Student: A lone histidine sits in a loop at this site, among helices crowded with arginine and lysine. The target is bacterial small ribosomal subunit protein bS20: MANHASAIKRHKQSEKRRERNTSVKSTVRTAVKKVKDAVAAGKADEAKTSLSNAVSELGKAASKGVIHRNNASRKAARLSKLVNEKAK

The starting antibody Fv is: VH: EVQLVESGGGLVRPGRSLRLSCTVSGFTFSDYEMSWVRQAPGKGLEWISFIETTALGGTKEYAASVKGRFTISRDDSKNIAYLQMNSLKTEDTAVYYCTRSNGDISLSFLADAMDVWGQGTTVTVSS VL: DIQMTQSPSSLSASVGDRVTITCRTSQDVSSYLAWYQQKPGKAPKLLIFDGDTLQTGVPSRFSGSGSGTVFTLTISSLQPEDFAAYYCQQEYDDIYTFGQGTRLEIK

Folding the sequences together gives this model.
């Protein structure tokens, strides 16, 4: 009975963590998509503003452990390269 | 049409060196992070190294099993990734694959999965 | 390094069976887990990335689930071409560790 109750508790906590992590990932993906859309539309000022927000969201995700810090830094750098090379 | 072709494998004695090449075609090589993965006979996959794009500093990482002996590199002008293998040991005997990690800003941007693999080149380290 | 343990190490199954393979990680990898299929003498092929996202061209009978430290690959109805080795891989940190593999054999 104690092992059964502990298993139920761990399952519920795992589900909450998964839901939070999914929300954080969705927020990052949305921010990245805004950057990519602005670049594709040739809207340089919008792309730079959206880039700043996307980098911030990557940093927040790294602080929450959803993305490893080094991975977040590489992703931010790749997105910055896109904006700097393709936005006018 | 995306292709990775490894070459440079062969039979070498322990303590010797060998350089593997991975020639790429069908995509813009300079936009992608590249990895090497090996598989010893009858064993599982072992990731051994990656190299980031040159534009982002060409950062390299190595598995502990090869750190200090192997060096990954790339030449974007030739569309080739390299693995320099020094101080080879018998346990380095394996098929060596190069792989393309997703480093592009596509919709899969956050997942660094290895979406394209070469056919592999065989390295045998034996006395 | 993040350790990756697959279970079972091997199993036998029949065409049409449902099969589940589990990958356990020594620390939380968020959702950064991929699944690969490898047939004898061939290069591995990506099936699932980001825990549950199906790679383009992979049949829908393959699915992934889980997050954190426990992940599963499920094949809902085995086909003859599914008899292969399967590997999980974490891509959370900079050391892209593979699991030891699971060999799926025809019964």
């Amino acid at each position: 009975m104690a092992n059964h109750a502990s298993a139920i508790k761990r399952h519920k906590q795992s589900e909450k963590r998964r839901e939070r992590n999914t929300s954080v990932k969705s927020t990052v993906r949305t921010a990245v998509k805004k950057v990519k859309d602005a670049v594709a539309a040739g809207k340089a000022d919008e792309a730079k503003t959206s880039l700043s927000n996307a980098v911030s969201e990557l940093g927040k995700a790294a602080s929450k452990g959803v993305i490893h810090r080094n991975n977040a830094s590489r992703k931010a750098a790749r997105l910055s390269k896109l904006v700097n090379e393709k936005a006018k | 049409e995306v292709q990775l072709v490894e070459s440079g494998g062969g039979l070498v004695r322990p303590g010797r060196s060998l350089r593997l090449s991975c020639t790429v075609s069908g995509f813009t090589f300079s936009d992608y992070e590249m990895s090497w993965v090996r598989q010893a006979p009858g064993k599982g996959l072992e990731w051994i190294s990656f190299i980031e794009t040159t534009a982002l500093g060409g950062t390299k990482e190595y598995a502990a099993s090869v750190k200090g002996r192997f060096t990954i590199s790339r030449d974007d002008s030739k569309n080739i990734a390299y693995l320099q293998m020094n101080s080879l040991k018998t346990e380095d005997t394996a098929v060596y694959y190069c792989t393309r990690s997703n480093g592009d800003i596509s919709l899969s941007f956050l997942a660094d999965a290895m979406d394209v693999w070469g056919q592999g080149t065989t390295v045998t380290v034996s006395s | 390094d993040i350790q990756m343990t697959q279970s079972p190490s091997s199993l036998s199954a029949s065409v049409g069976d449902r099969v589940t393979i589990t990958c356990r990680t020594s620390q939380d990898v968020s959702s950064y887990l991929a699944w690969y299929q490898q047939k004898p003498g061939k290069a591995p092929k990506l099936l699932i990335f980001d825990g549950d996202t199906l790679q383009t061209g992979v049949p829908s009978r393959f699915s992934g689930s889980g997050s954190g430290t426990v992940f599963t690959l499920t094949i809902s109805s085995l086909q003859p071409e599914d008899f292969a080795a399967y590997y999980c891989q974490q891509e959370y940190d900079d050391i892209y560790t593979f699991g030891q593999g699971t060999r799926l054999e025809i019964k």

How should I read its variants?

Tutor: Every structure and binding effect here is computed, and none is measured. Antibody residues are marked heavy or light and numbered sequentially along each chain; all others are the target's. Each variant is compared with the parent, the best design so far.

Student: What happens with light serine 31 to glycine and light tyrosine 92 to lysine?

Tutor: The starting antibody has no reliable placement, so neither old residue has known partners. Predicted affinity decreases, and the placement stays uncertain. Lysine may be unwelcome on so positive a target.

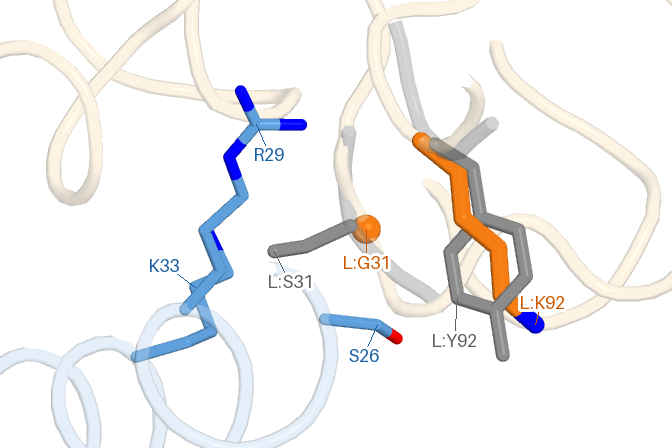
Light serine 31 to glycine and light tyrosine 92 to lysine, old binder overlaid on the new pose, with old side chains gray, new ones orange and target Ser26, Arg29 and Lys33 blue. Throughout, dashed lines are the polar contacts of just the one model drawn; the text counts only contacts that most of the models share.

Student: And heavy glycine 103 to alanine with light tyrosine 92 to histidine?

Tutor: Again the old contacts are unknown. This variant is predicted to bind more weakly, with no dependable pose to explain why.

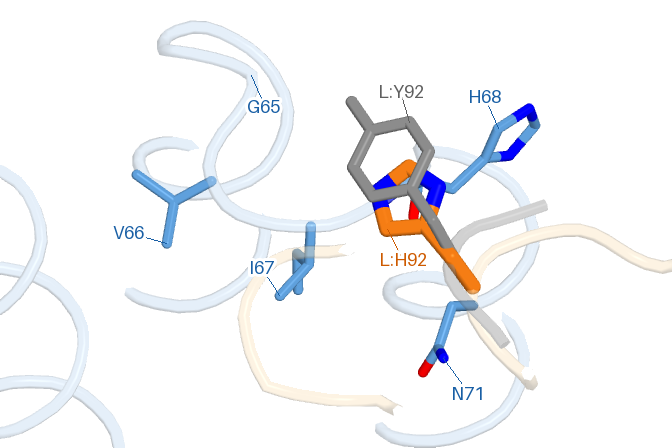
Light tyrosine 92 to histidine, with target Gly65, Val66, Ile67, His68 and Asn71.

Student: What about heavy threonine 53 to isoleucine with light tyrosine 32 to phenylalanine?

Tutor: From the same unsettled start, predicted affinity increases greatly, making this the parent. Heavy Ile53 now lies against Arg78 and Lys81, and light Phe32 against Ile67. Both mutations remove a hydroxyl, which probably suits Ile67 and the hydrocarbon stems of those basic residues.

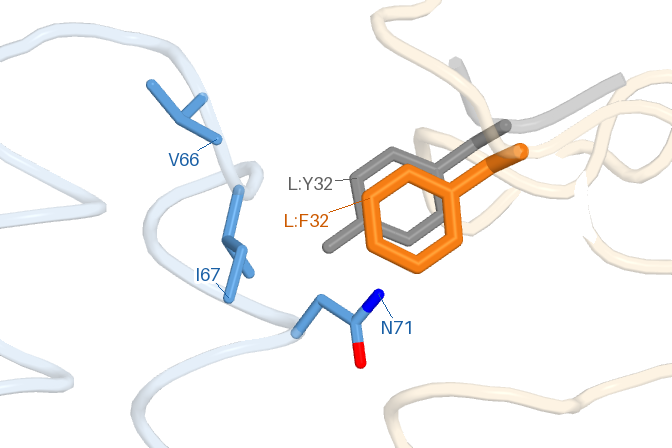
Light tyrosine 32 to phenylalanine, with target Val66, Ile67 and Asn71.

Student: How does heavy alanine 55 to valine fare with light serine 30 to tyrosine?

Tutor: Heavy Ala55 rests on Lys81, and light Ser30 hydrogen-bonds to the Val66 backbone. The variant is much less likely to bind, by the model, and loses its defined pose. Either larger side chain could crowd a close fit.

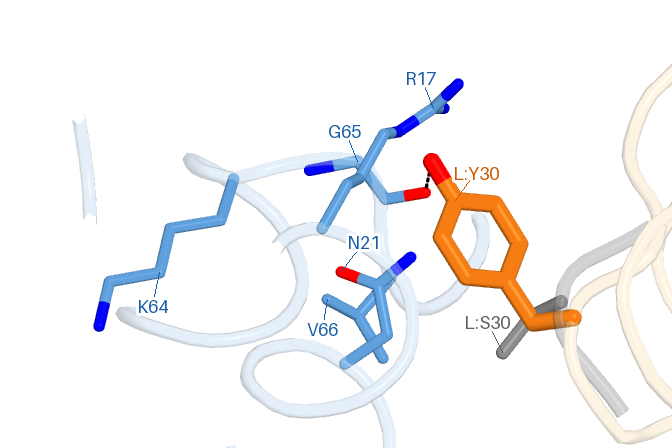
Light serine 30 to tyrosine, with target Arg17, Asn21, Lys64, Gly65 and Val66.

Student: And light aspartate 28 to tyrosine with light serine 30 to isoleucine?

Tutor: Light Asp28 forms a salt bridge with Arg17, while light Ser30 holds the Val66 backbone. Predicted affinity decreases sharply, and no clear pose survives. Tyrosine lacks the charge and isoleucine the hydroxyl, so either loss may matter.

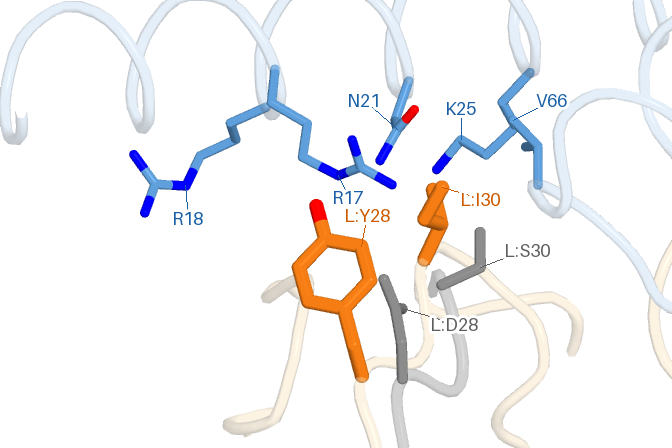
Light aspartate 28 to tyrosine and light serine 30 to isoleucine, with target Arg17, Arg18, Asn21, Lys25 and Val66.

Student: What does light aspartate 94 to tyrosine do alone?

Tutor: The aspartate hydrogen-bonds to Asn70 and pairs with Arg74. The model predicts weaker binding. Tyrosine keeps an Asn70 bond and reaches His68, but the Arg74 salt bridge goes, as does one between light Asp50 and Lys25. Charge pairing seems worth more here than added surface.

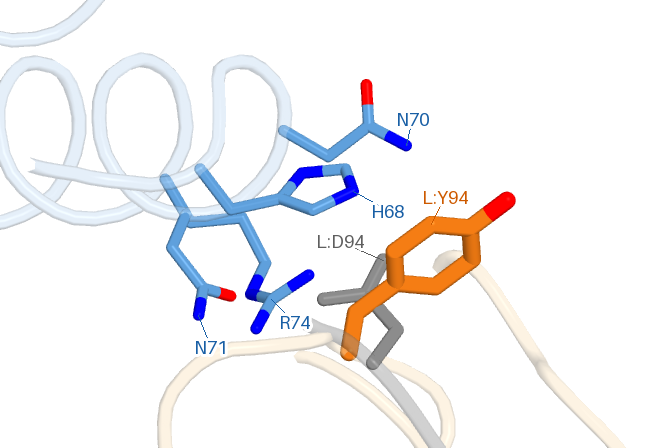
Light aspartate 94 to tyrosine, with target His68, Asn70, Asn71 and Arg74.

Student: And heavy leucine 56 to alanine?

Tutor: The leucine sits against Ala77 and Arg78. Predicted affinity increases, so this becomes the parent. Alanine keeps both contacts, while heavy Phe50 reaches Arg74 and heavy Leu110 reaches Lys25, though heavy Asp31 loses a backbone bond to Arg78. The smaller side chain may let the antibody settle better against the helix.

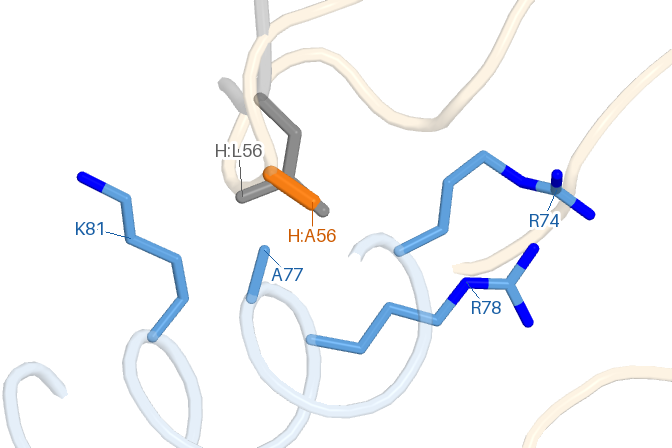
Heavy leucine 56 to alanine, with target Arg74, Ala77, Arg78 and Lys81.

Student: Suppose we combine heavy alanine 56 to leucine with light serine 30 to asparagine?

Tutor: Heavy Ala56 touches Ala77 and Arg78, and light Ser30 binds the Val66 backbone. This pair is predicted to bind more weakly. Leucine contacts only Ala77, asparagine merely grazes Asn21, Lys25 and Val66, and heavy Glu33 loses its Arg78 salt bridge. Restoring leucine could alone explain the decline.

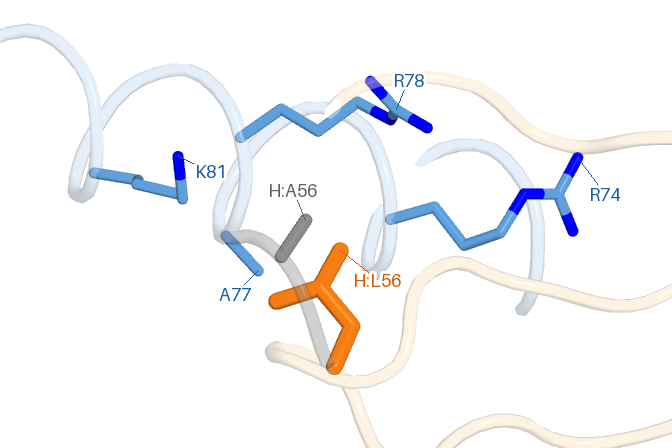
Heavy alanine 56 to leucine, with target Arg74, Ala77, Arg78 and Lys81.

Student: What about heavy isoleucine 105 to glutamate with light tyrosine 92 to histidine?

Tutor: Heavy Ile105 only brushes Lys36, but light Tyr92 covers Gly65, Ile67 and His68 and hydrogen-bonds to the Gly65 backbone. Predicted affinity decreases steeply, leaving the pose uncertain. The shorter histidine may fail to span that loop, though glutamate could also contribute.

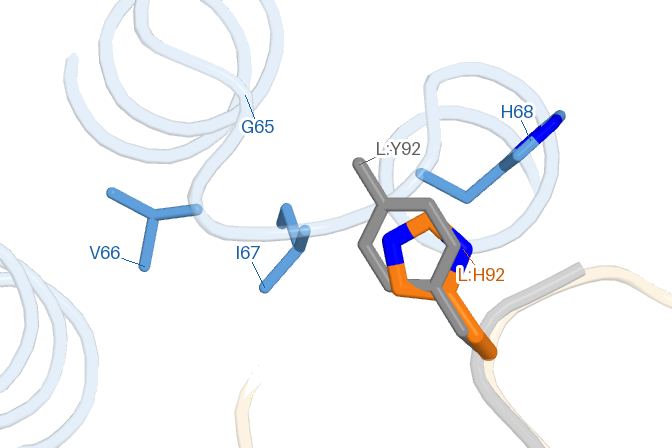
Light tyrosine 92 to histidine, with target Gly65, Val66, Ile67 and His68.

Student: And light phenylalanine 32 to glutamate with light aspartate 93 to asparagine?

Tutor: The phenylalanine leans on Ile67, the aspartate on His68. By the model, binding becomes less likely. Asparagine retains His68, while glutamate trades Ile67 for a salt bridge with Lys25. That bridge may not repay the lost hydrophobic contact.

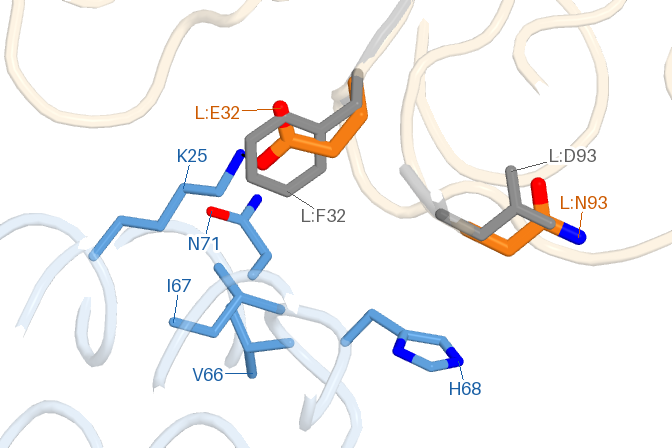
Light phenylalanine 32 to glutamate and light aspartate 93 to asparagine, with target Lys25, Val66, Ile67, His68 and Asn71.

Student: How about heavy alanine 56 to leucine with light serine 31 to aspartate?

Tutor: Heavy Ala56 meets Ala77 and Arg78, and light Ser31 hydrogen-bonds to Lys25. The variant is predicted to bind far more weakly. Leucine keeps both neighbors and aspartate pairs with Lys25, but heavy Leu110 leaves Val28 and light Ser67 leaves Arg18. Apparently the new salt bridge cannot offset poorer packing.

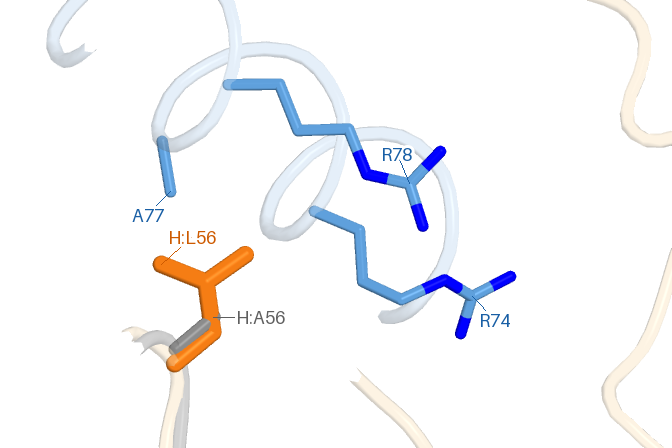
Heavy alanine 56 to leucine, old binder overlaid on the new pose, with target Arg74, Ala77 and Arg78.

Student: And heavy leucine 110 to methionine with light aspartate 94 to leucine?

Tutor: Heavy Leu110 nestles against Lys25, Val28 and Ile67; light Asp94 pairs with Arg74. There is a large decrease in predicted affinity, and the placement becomes unreliable. Losing that charge again probably hurts, and flexible methionine may fit less snugly.

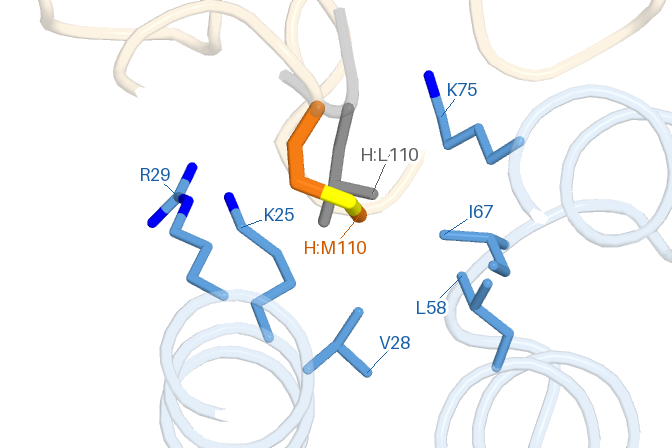
Heavy leucine 110 to methionine, with target Lys25, Val28, Arg29, Leu58, Ile67 and Lys75.

Student: What follows from heavy alanine 56 to aspartate with light serine 31 to arginine?

Tutor: The alanine contacts Ala77 and Arg78, and the serine bonds to Lys25. Binding is much less likely, by the model, and no pose is trustworthy. Aspartate may suit that close nonpolar contact poorly, and arginine may repel Lys25.

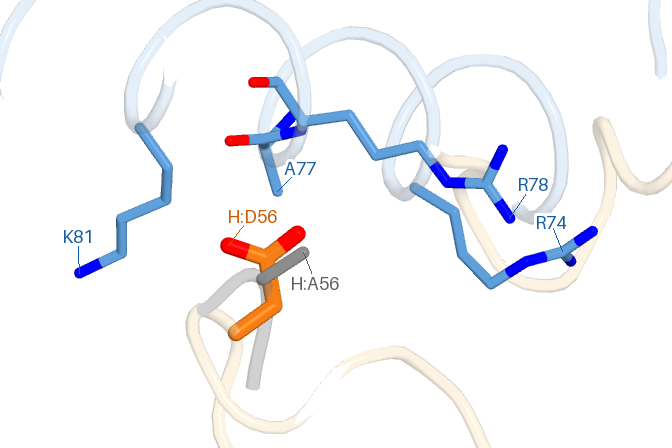
Heavy alanine 56 to aspartate, variant overlaid on the earlier pose, with target Arg74, Ala77, Arg78 and Lys81.

Student: And heavy aspartate 104 to glutamine with heavy aspartate 112 to glutamine?

Tutor: Heavy Asp104 has no consistent partner, whereas heavy Asp112 pairs with Arg74 and Lys75. Predicted affinity is essentially unchanged, so the parent stays. Heavy Gln112 only skims those residues, but heavy Gln104 hydrogen-bonds to Lys36, and new backbone bonds reach Asn71 and Arg78. Gains and losses may cancel.

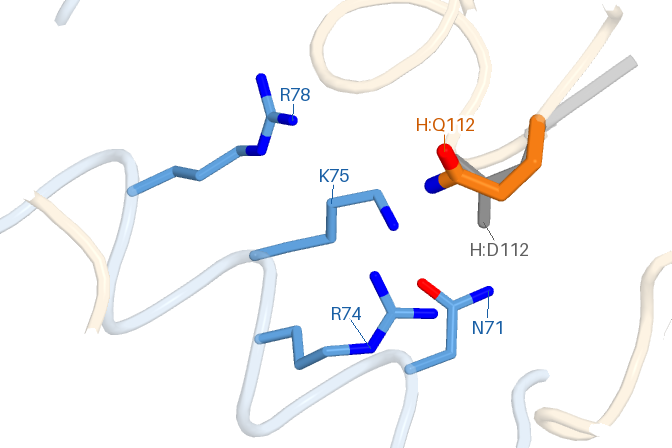
Heavy aspartate 112 to glutamine, with target Asn71, Arg74, Lys75 and Arg78.

Student: What about heavy alanine 56 to leucine with light phenylalanine 32 to tyrosine?

Tutor: The alanine adjoins Ala77 and Arg78, the phenylalanine Ile67. The model predicts much weaker binding. Both replacements keep those contacts, yet heavy Glu33 and heavy Phe50 lose Arg74, and heavy Ile53 loses Arg78. The drop exceeds what the leucine-alanine swap alone produces, suggesting the hydroxyl is also costly.

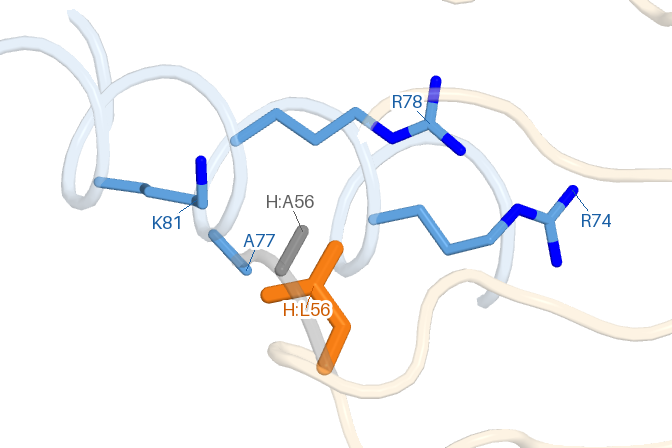
Heavy alanine 56 to leucine, with target Arg74, Ala77, Arg78 and Lys81.

Student: And heavy alanine 111 to serine with light serine 31 to phenylalanine?

Tutor: Heavy Ala111 makes no lasting contact, and light Ser31 hydrogen-bonds to Lys25. This variant is predicted to bind more tightly and becomes the parent. Light Phe31 lies across Lys25 and Val66, heavy Ser111 grazes Lys75, and heavy Ile105 reaches Arg78. The ring's nonpolar packing is a plausible cause, though neither mutation appears alone.

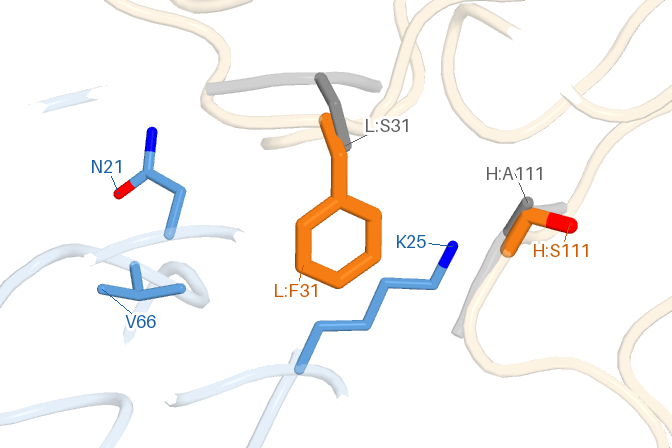
Light serine 31 to phenylalanine and heavy alanine 111 to serine, with target Asn21, Lys25 and Val66.

Student: How does heavy isoleucine 105 to alanine fare with light tyrosine 92 to threonine?

Tutor: Heavy Ile105 now contacts Arg78 and Leu82, while light Tyr92 spans Gly65, Ile67 and His68 and bonds to Gly65 and Asn71. Predicted affinity decreases greatly, and the pose is no longer clear. Shrinking both probably strips packing from separate patches.

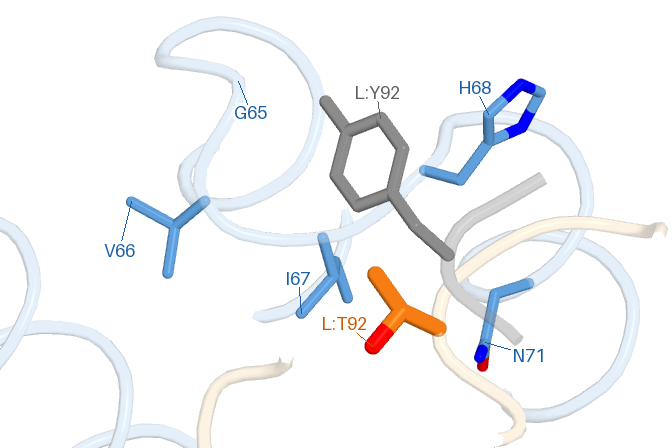
Light tyrosine 92 to threonine, with target Gly65, Val66, Ile67, His68 and Asn71.

Student: And heavy isoleucine 53 to phenylalanine?

Tutor: The isoleucine rests on Arg78. Weaker binding is predicted. The ring touches both Arg78 and Lys81, but heavy Gly103 loses its backbone bond to Arg78, heavy Ile105 leaves Arg78 and Leu82, and heavy Asp31 nears the like-charged Glu85. The added bulk seems to disturb neighboring loops.

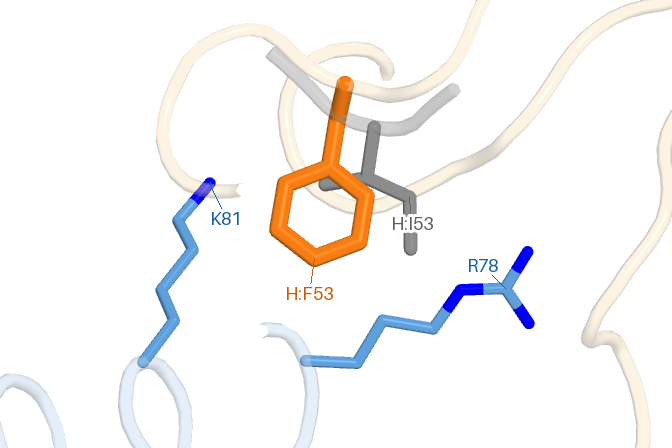
Heavy isoleucine 53 to phenylalanine, with target Arg78 and Lys81.

Student: Which design comes out best?

Tutor: The one carrying heavy Ile53, heavy Ala56, heavy Ser111, light Phe31 and light Phe32. It is predicted to bind far more tightly than the start, with a well-defined interface: VH: EVQLVESGGGLVRPGRSLRLSCTVSGFTFSDYEMSWVRQAPGKGLEWISFIEITAAGGTKEYAASVKGRFTISRDDSKNIAYLQMNSLKTEDTAVYYCTRSNGDISLSFLSDAMDVWGQGTTVTVSS VL: DIQMTQSPSSLSASVGDRVTITCRTSQDVSFFLAWYQQKPGKAPKLLIFDGDTLQTGVPSRFSGSGSGTVFTLTISSLQPEDFAAYYCQQEYDDIYTFGQGTRLEIK

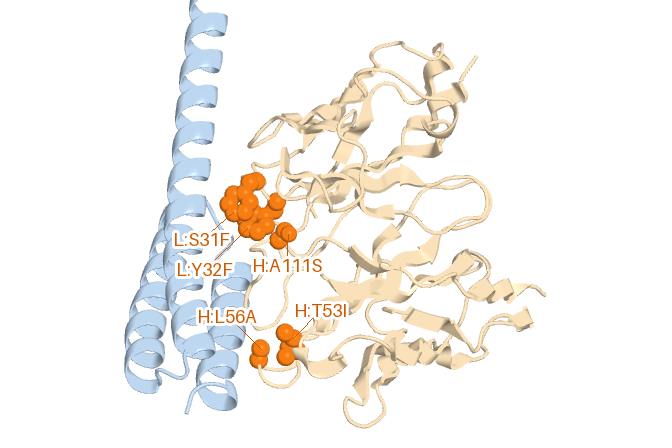
The final complex, target pale blue and binder pale orange, with side chains that differ from the start as orange spheres.

Student: So what does this target want?

Tutor: The predictions favor acids at the charged tips of Arg74 and Arg78, supplied by heavy Glu33 and heavy Glu52, with light Asp94 also at Arg74. They favor closely fitted nonpolar groups along that helix: small heavy Ala56, branched heavy Ile53 and heavy Ile105. Heavy Leu107 and heavy Leu110 cover Val32, Leu79 and Val28.

The loop from Gly65 to His68 is best served by aromatic light Phe31, light Phe32 and light Tyr92, with light Ser30 bonding to its backbone, although much of that evidence comes from paired mutations. The predictions argue against extra bulk at heavy 53 or 56, losing the acid at light 94, and adding charges at light 31 or 32 just because Lys25 is nearby.